# Tuning a minibinder against a Streptomyces single-strand DNA-binding protein

The target is a single-strand DNA-binding protein from Streptomyces, possibly just one domain of it. The site spans several strands and their neighboring loops, with hydrophobic side chains next to charged ones.

Target sequence: MQLAVLDAGAKDLRARLGHRDMALLGSVVRLHRELPYGPGAVTVAGYFDDRDGRRARRVRMSLDERDYGKAAEAHRRGDEVIVRGDVTAQSGVAGMENIVSFTVHHVSE

Starting binder, 74 residues: SKKRREILLELLRIAREAKPKGPFGLYNVAPSDPDNEIEIAEQASPDTAKAAQKKVDEFNKENGTSFRLIVKKV

Structure prediction before any mutation:
Amino acid sequence: MQLAVLDAGAKDLRARLGHRDMALLGSVVRLHRELPYGPGAVTVAGYFDDRDGRRARRVRMSLDERDYGKAAEAHRRGDEVIVRGDVTAQSGVAGMENIVSFTVHHVSE
Amino acid sequence: SKKRREILLELLRIAREAKPKGPFGLYNVAPSDPDNEIEIAEQASPDTAKAAQKKVDEFNKENGTSFRLIVKKV
């Protein structure tokens, strides 16, 4: 009997397909890292690029050392960021995983 | 600005939803910051670039703005 295995795989596939490769435009509002190096947790407040995404969201993510450095600098300067990755469906606090890019855009205004 | 955010989100969505991919990078430039090219897509197709340009043109006409789309072949 392999129905349970197929069902679990189908649910995973739907979750991945429904939330893959989203873009988030916003600002870094929280940084947390226990050590002065390595990966860290970041919260970005901003907007997703979907058709329903006109509401500001706070989105949590874990970033590797390089991207955490970009986030820390963006936070310090007040720059905007564009983050691409997979959104984890959560009631309340949203998250992102599989971050494929974290880019900083300097805001001169 | 609110309008800069609005056009960026629309362009990012167009680029994300587009298939197939192609050899063009797409960038958005705001009139208030003309030297700052914000990357929308790394590998857009010609059809995606055309859709993005159409969106920019429509947005500018509707809002009285002058945002630009820059297309660069990679």

All structures and effects here are computed, by modelling each complex and comparing the predicted interfaces, and nothing is measured.

The binder's helix 1 lies across target Ala23, Leu25, Tyr47 and Ile82, with arginines reaching target Asp49 and Glu80. Binder Ser32, Asp33, Asn36 and Ile38 meet the target's tail, from His105 to Glu109. Every swap is in the binder, and each variant is made from and compared with the running best, initially the starting design.

## Helix 1 and the tail-facing loop

The first variant is Leu8Ile/Glu10Pro, both in helix 1, where Leu8 packs against target Leu25 and Glu10 forms a salt bridge with target Arg54. Predicted affinity is much lower. Ile8 still reaches Leu25, but Pro10 has no lasting contact. Proline removes the charge and cannot donate a helical backbone hydrogen bond, making it the likelier culprit.

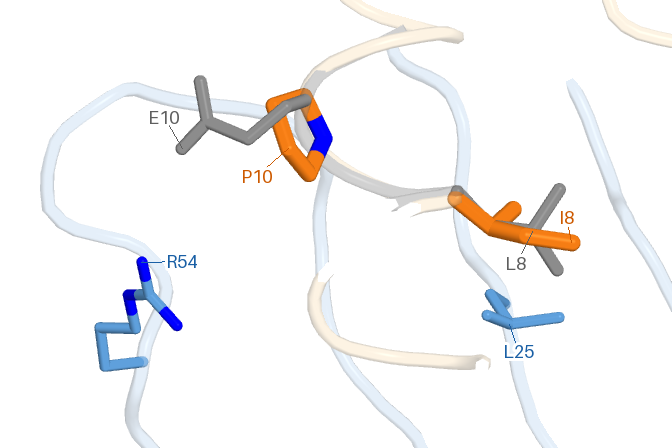
Leu8Ile/Glu10Pro with target Leu25 and Arg54, showing old side chains in gray, new ones in orange and target residues in blue. The close-ups each come from a single predicted structure, whose polar contacts are dashed; the description keeps to bonds found in a majority of the models.

Leu8Ile/Asp33Thr pairs the same swap over target Leu25 with one in the loop, where Asp33 rests against target Ser108 and hydrogen-bonds to it. This is expected to be a far weaker binder. The model cannot place it reliably, so there are no new contacts to interpret and neither swap can be singled out.

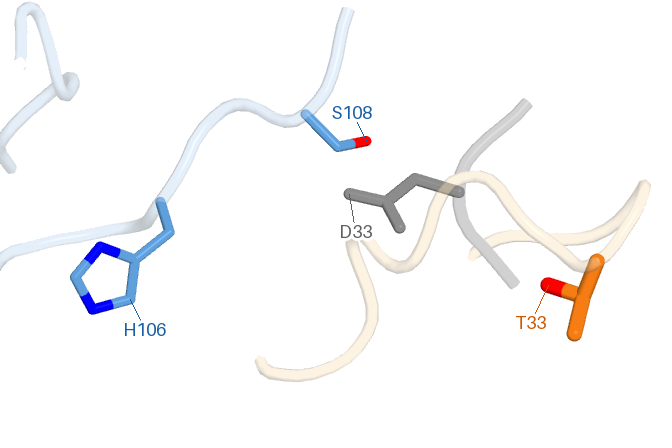
Asp33Thr near target His106 and Ser108, with the variant laid onto the earlier pose.

Arg13Leu/Arg16Ala changes two helix arginines. Arg13 lies against target Asp49, Asp50 and the like-charged Arg51, while Arg16 touches target Asp21 and Met22 and forms a salt bridge with Asp49. Predicted affinity decreases sharply, and no dependable binding mode emerges. Losing both positive charges beside these aspartates probably outweighs any relief from repulsion by Arg51.

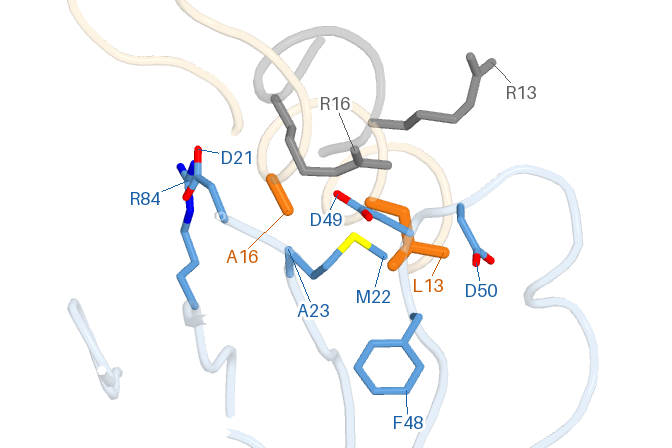
Arg13Leu/Arg16Ala laid onto the earlier pose, with target residues including Asp21, Met22, Asp49 and Asp50.

## Helix 1 and strand 2

Arg5His/Glu10Ala replaces the helix arginine lying on target Leu25 and Tyr47, along with the partner of target Arg54. The pair is predicted to be deleterious. His5 keeps Leu25 and hydrogen-bonds to target Glu80 but leaves Tyr47, and Ala10 makes no consistent contact. The new hydrogen bond apparently cannot make up for the lost packing and salt bridge.

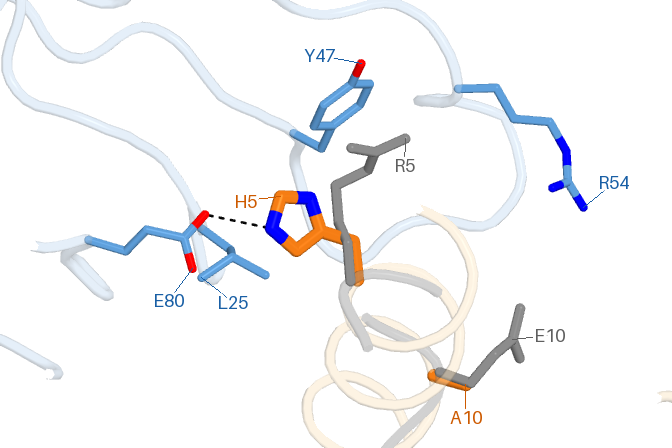
Arg5His/Glu10Ala with target Leu25, Tyr47, Arg54 and Glu80.

In Glu10Leu/Ile38Thr, the salt bridge to target Arg54 is again involved, together with the strand 2 isoleucine that packs against target His105. The result is a much lower predicted affinity. Leu10 finds no stable partner, while Thr38 still touches His105. A smaller, more polar side chain may cover that ring less well, though the change at position 10 could equally be responsible.

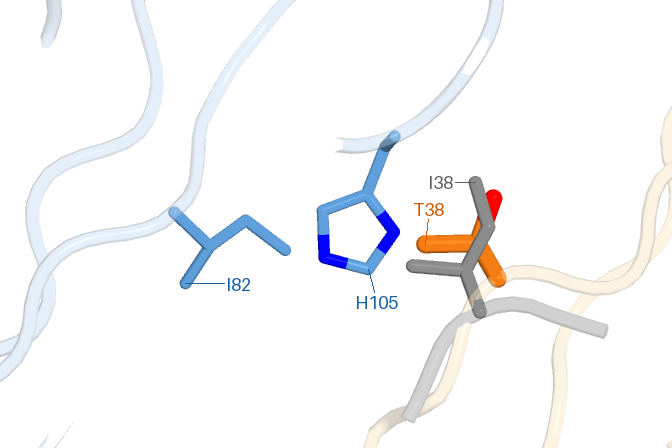
Ile38Thr beside target Ile82 and His105.

Glu10Gln/Arg16Asn puts neutral amides at the helix positions that pair with target Arg54 and Asp49. The variant is expected to be a much weaker binder, and its placement is uncertain. Amides can hydrogen-bond but cannot form salt bridges, and asparagine also lacks arginine's reach, which may explain the loss.

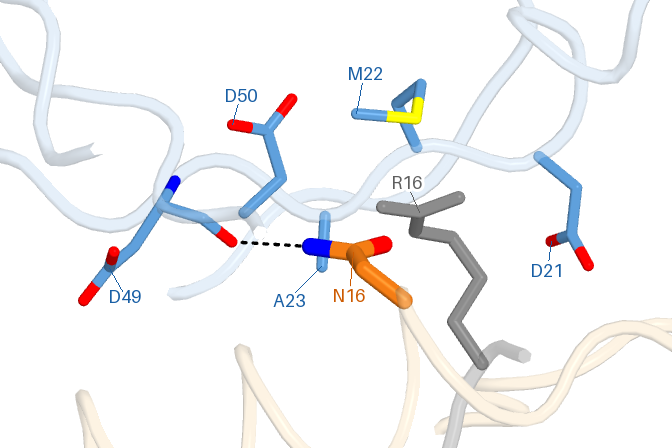
Arg16Asn with target Asp21, Met22, Ala23, Asp49 and Asp50.

Next is Arg5Ile/Leu8Lys. Both original helix residues touch target Leu25, and Arg5 also covers target Tyr47. Predicted affinity decreases steeply, with no trustworthy docked structure. Lysine would bring a charge onto a hydrophobic patch, and isoleucine may be too short to stand in for arginine against the aromatic ring.

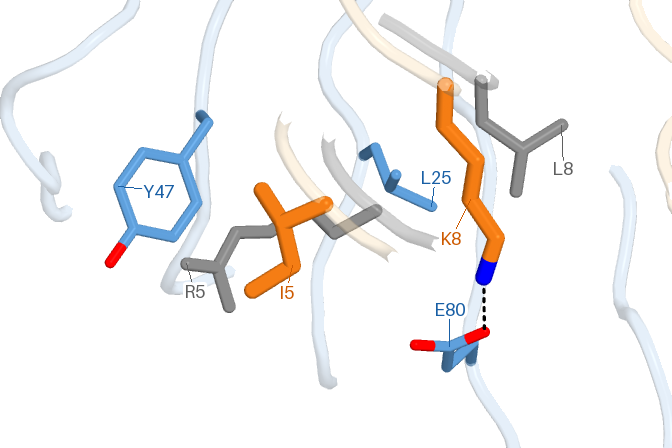
Arg5Ile/Leu8Lys with target Leu25, Tyr47 and Glu80.

## Position 8 and the binder's loops

Leu8Ile/Phe67Tyr combines the helix swap over target Leu25 with one at a loop phenylalanine that has no regular target contact. Predicted affinity is higher, and this becomes the running best, with both swaps carried forward. Ile8 keeps the Leu25 contact and Tyr67 stays off the interface, so the contacts do not explain the gain. Tyrosine might help the binder's own fold, but neither swap is tested alone. Evidently Ile8 need not cause the losses seen when it had other partners.

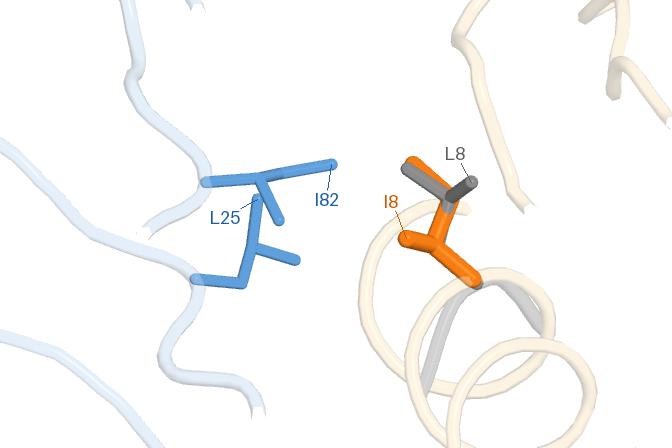
Leu8Ile beside target Leu25 and Ile82.

Lys19Ala/Glu37Gln alters two loop residues: Lys19 makes no lasting target contact, and Glu37 only grazes target His105. Together they are predicted to be strongly deleterious. The binder shifts, and new backbone hydrogen bonds link its residues 19, 37, 1 and 13 to target Arg84, His105, Glu109 and Asp49, respectively. Binder Arg4 also meets Glu109.

Meanwhile, binder Arg5 leaves target Leu25, and binder Asp33 and Asn36 lose their hydrogen bonds to target Ser108 and His106. The new bonds seem a poor trade for the original arrangement.

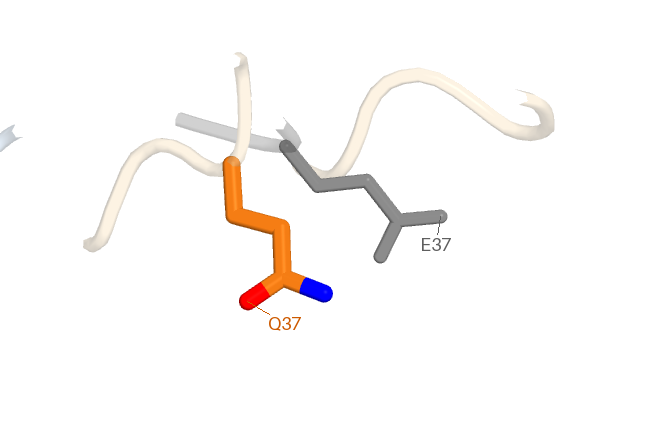
Glu37Gln, with no target residue close enough to be drawn.

Asp33Thr/Ser66Gly changes the hydrogen-bond partner of target Ser108 and a loop serine outside the interface. Predicted affinity is far lower, and the model settles on no convincing complex. Glycine could loosen the binder's loop, but there are no reliable contacts to support that idea.

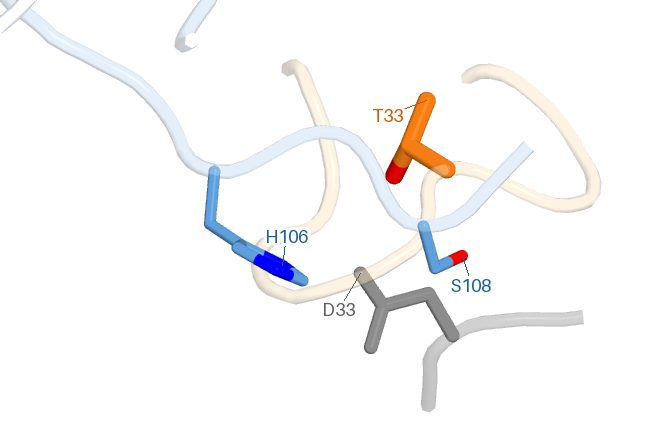
Asp33Thr from this variant, overlaid on the earlier pose near target His106 and Ser108.

Glu10Pro/Asp33Thr replaces the helix residue paired with target Arg54 and the loop residue bonded to target Ser108. A far weaker binder is expected. The binder moves, leaving Pro10 without a steady partner and Thr33 just brushing Ser108. Binder Asn36 loses its bond to the backbone of target His106, and binder Ile38 comes off target His105. A proline-distorted helix could plausibly unseat these more distant contacts.

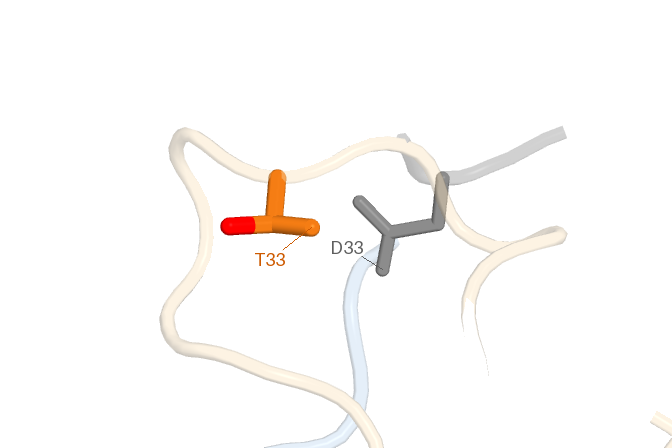
Asp33Thr with the old binder laid onto the new pose, where no target residue is near enough to draw.

Phe24Tyr/Asp33Thr adds a hydroxyl to a strand 1 residue with no persistent target contact, and again swaps the aspartate at target Ser108. Here too predicted affinity decreases greatly, and the docking is unreliable. The hydroxyl might disturb the binder's internal packing, although that is only a guess.

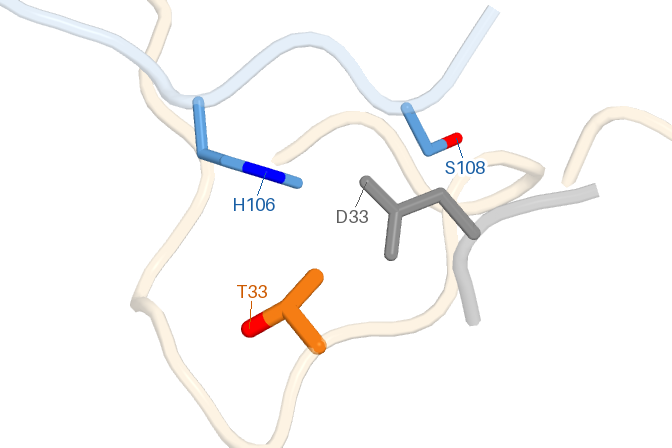
Asp33Thr superposed on the earlier pose beside target His106 and Ser108.

Pro20Glu/Asp33Thr couples the swap at target Ser108 with one at a loop proline that does not regularly touch the target. The combination is predicted to be highly deleterious and yields no credible binding geometry. Proline restricts the backbone, so replacing it may relax a turn that helps position the binding surface.

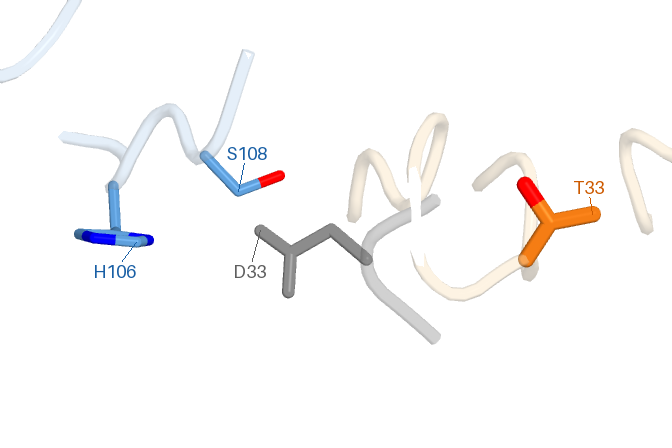
Asp33Thr near target His106 and Ser108, shown on the earlier design's pose.

## The contact face of helix 1

Arg4Gln/Arg16Pro acts at both ends of the helix face. Arg4 forms a salt bridge with target Glu80, and Arg16 forms one with target Asp49 while touching target Asp21 and Met22. Predicted affinity is much lower, with the binder's position left unresolved. Neither replacement can pair with a carboxylate by charge, and proline probably disrupts the helix as well.

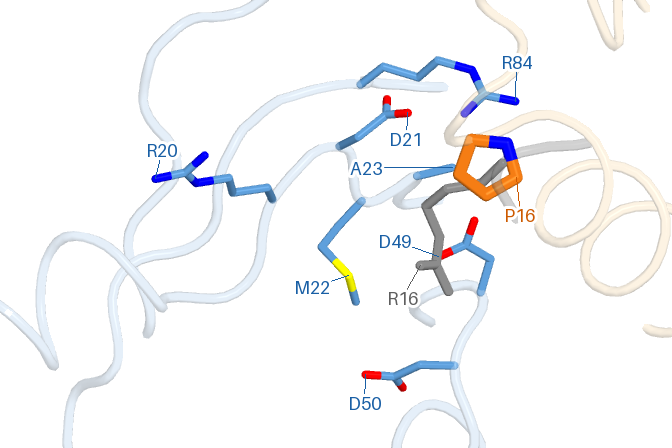
Arg16Pro among target residues including Asp21, Met22, Asp49 and Asp50.

Arg4Tyr/Leu9Gly changes the partner of target Glu80 and a central leucine that, in the running best, touches target Leu25, Tyr47, Asp49 and Arg54. This is expected to be a much weaker binder, and the model offers no firm placement. Glycine would leave a gap and destabilize the helix, while tyrosine cannot supply Arg4's charge.

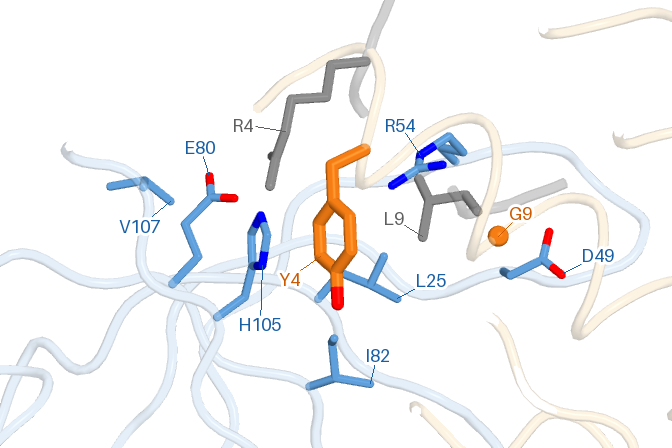
Arg4Tyr/Leu9Gly with target residues including Leu25, Asp49, Arg54 and Glu80.

In Leu12Phe/Arg13Pro, the original leucine sits against target Ala23, Asp49 and Ile82, and the arginine against Asp49. A large decrease in predicted affinity follows, again without a well-defined complex. Phenylalanine may be too bulky here, but a neighboring proline could account for the loss by itself.

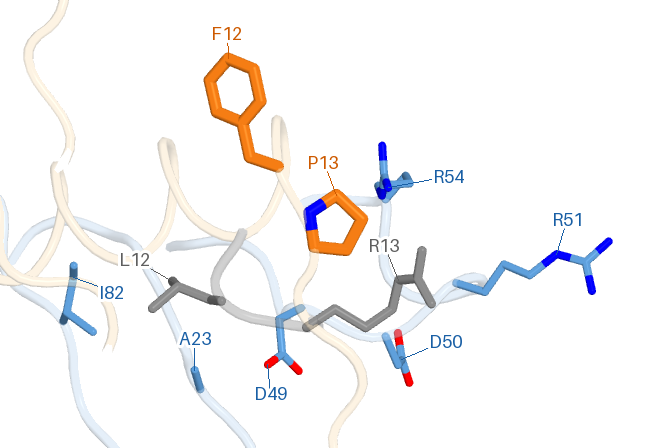
Leu12Phe/Arg13Pro laid onto the earlier pose, with target residues including Ala23, Asp49 and Ile82.

## Strand 1 and the tail-facing loop

Asn28Leu/Asp33Thr changes a strand 1 asparagine with no sustained target contact and the aspartate that hydrogen-bonds to target Ser108. Predicted affinity increases greatly, and both swaps enter the running best. Thr33 packs against Ser108, binder Asn36 gains contact with target His105, and Leu28 remains off the interface. The salt bridge between binder Glu10 and target Arg54 disappears, so it is not essential in this design.

Leucine may stabilize the binder so that its loop sits better against the tail. However, Asp33Thr accompanies large losses in every other pairing and Asn28Leu is never tried alone, so the gain belongs to the pair.

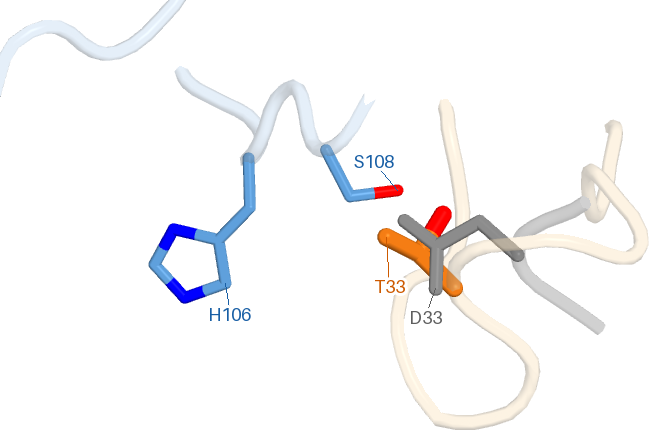
Asp33Thr next to target His106 and Ser108.

## What the target wants from a binder

The overall best carries Leu8Ile/Asn28Leu/Asp33Thr/Phe67Tyr. Its predicted affinity is far higher than the starting design's, and its interface is modelled with confidence.

Final sequence: SKKRREIILELLRIAREAKPKGPFGLYLVAPSTPDNEIEIAEQASPDTAKAAQKKVDEFNKENGTSYRLIVKKV

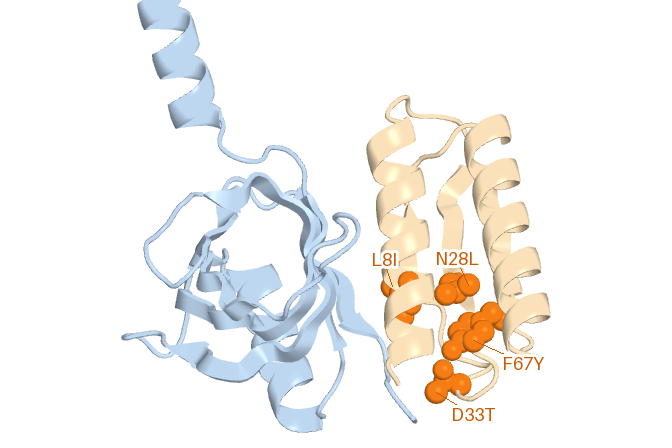
The whole final complex, with the target pale blue, the binder pale orange and side chains that differ from the start as orange spheres.

The predictions favor an intact helix with an aliphatic center: binder Ile8 on target Leu25, Leu9 on target Leu25 and Tyr47, and Leu12 on target Ala23 and Ile82. Around it they favor long, positive side chains, with binder Arg4 paired to target Glu80, Arg5 lying on target Tyr47, and Arg13 and Arg16 at target Asp49. In the final model, binder Glu17 also pairs with target Arg51, which may offset that residue's closeness to binder Arg13.

At the target's tail, the favored arrangement has binder Asn36 hydrogen-bonding to the His106 backbone, hydrophobic Ile38 against His105, and small, neutral Thr33 against Ser108, the last only alongside Leu28. Both improvements include a swap outside the interface, so the supporting fold deserves attention too.

The predictions argue against proline or glycine in the helix, a charge at position 8, stripping away the helix arginines, and shifts that trade away the original tail contacts. Because every variant contains two swaps, these preferences are firmer as an overall pattern than as rules for single positions.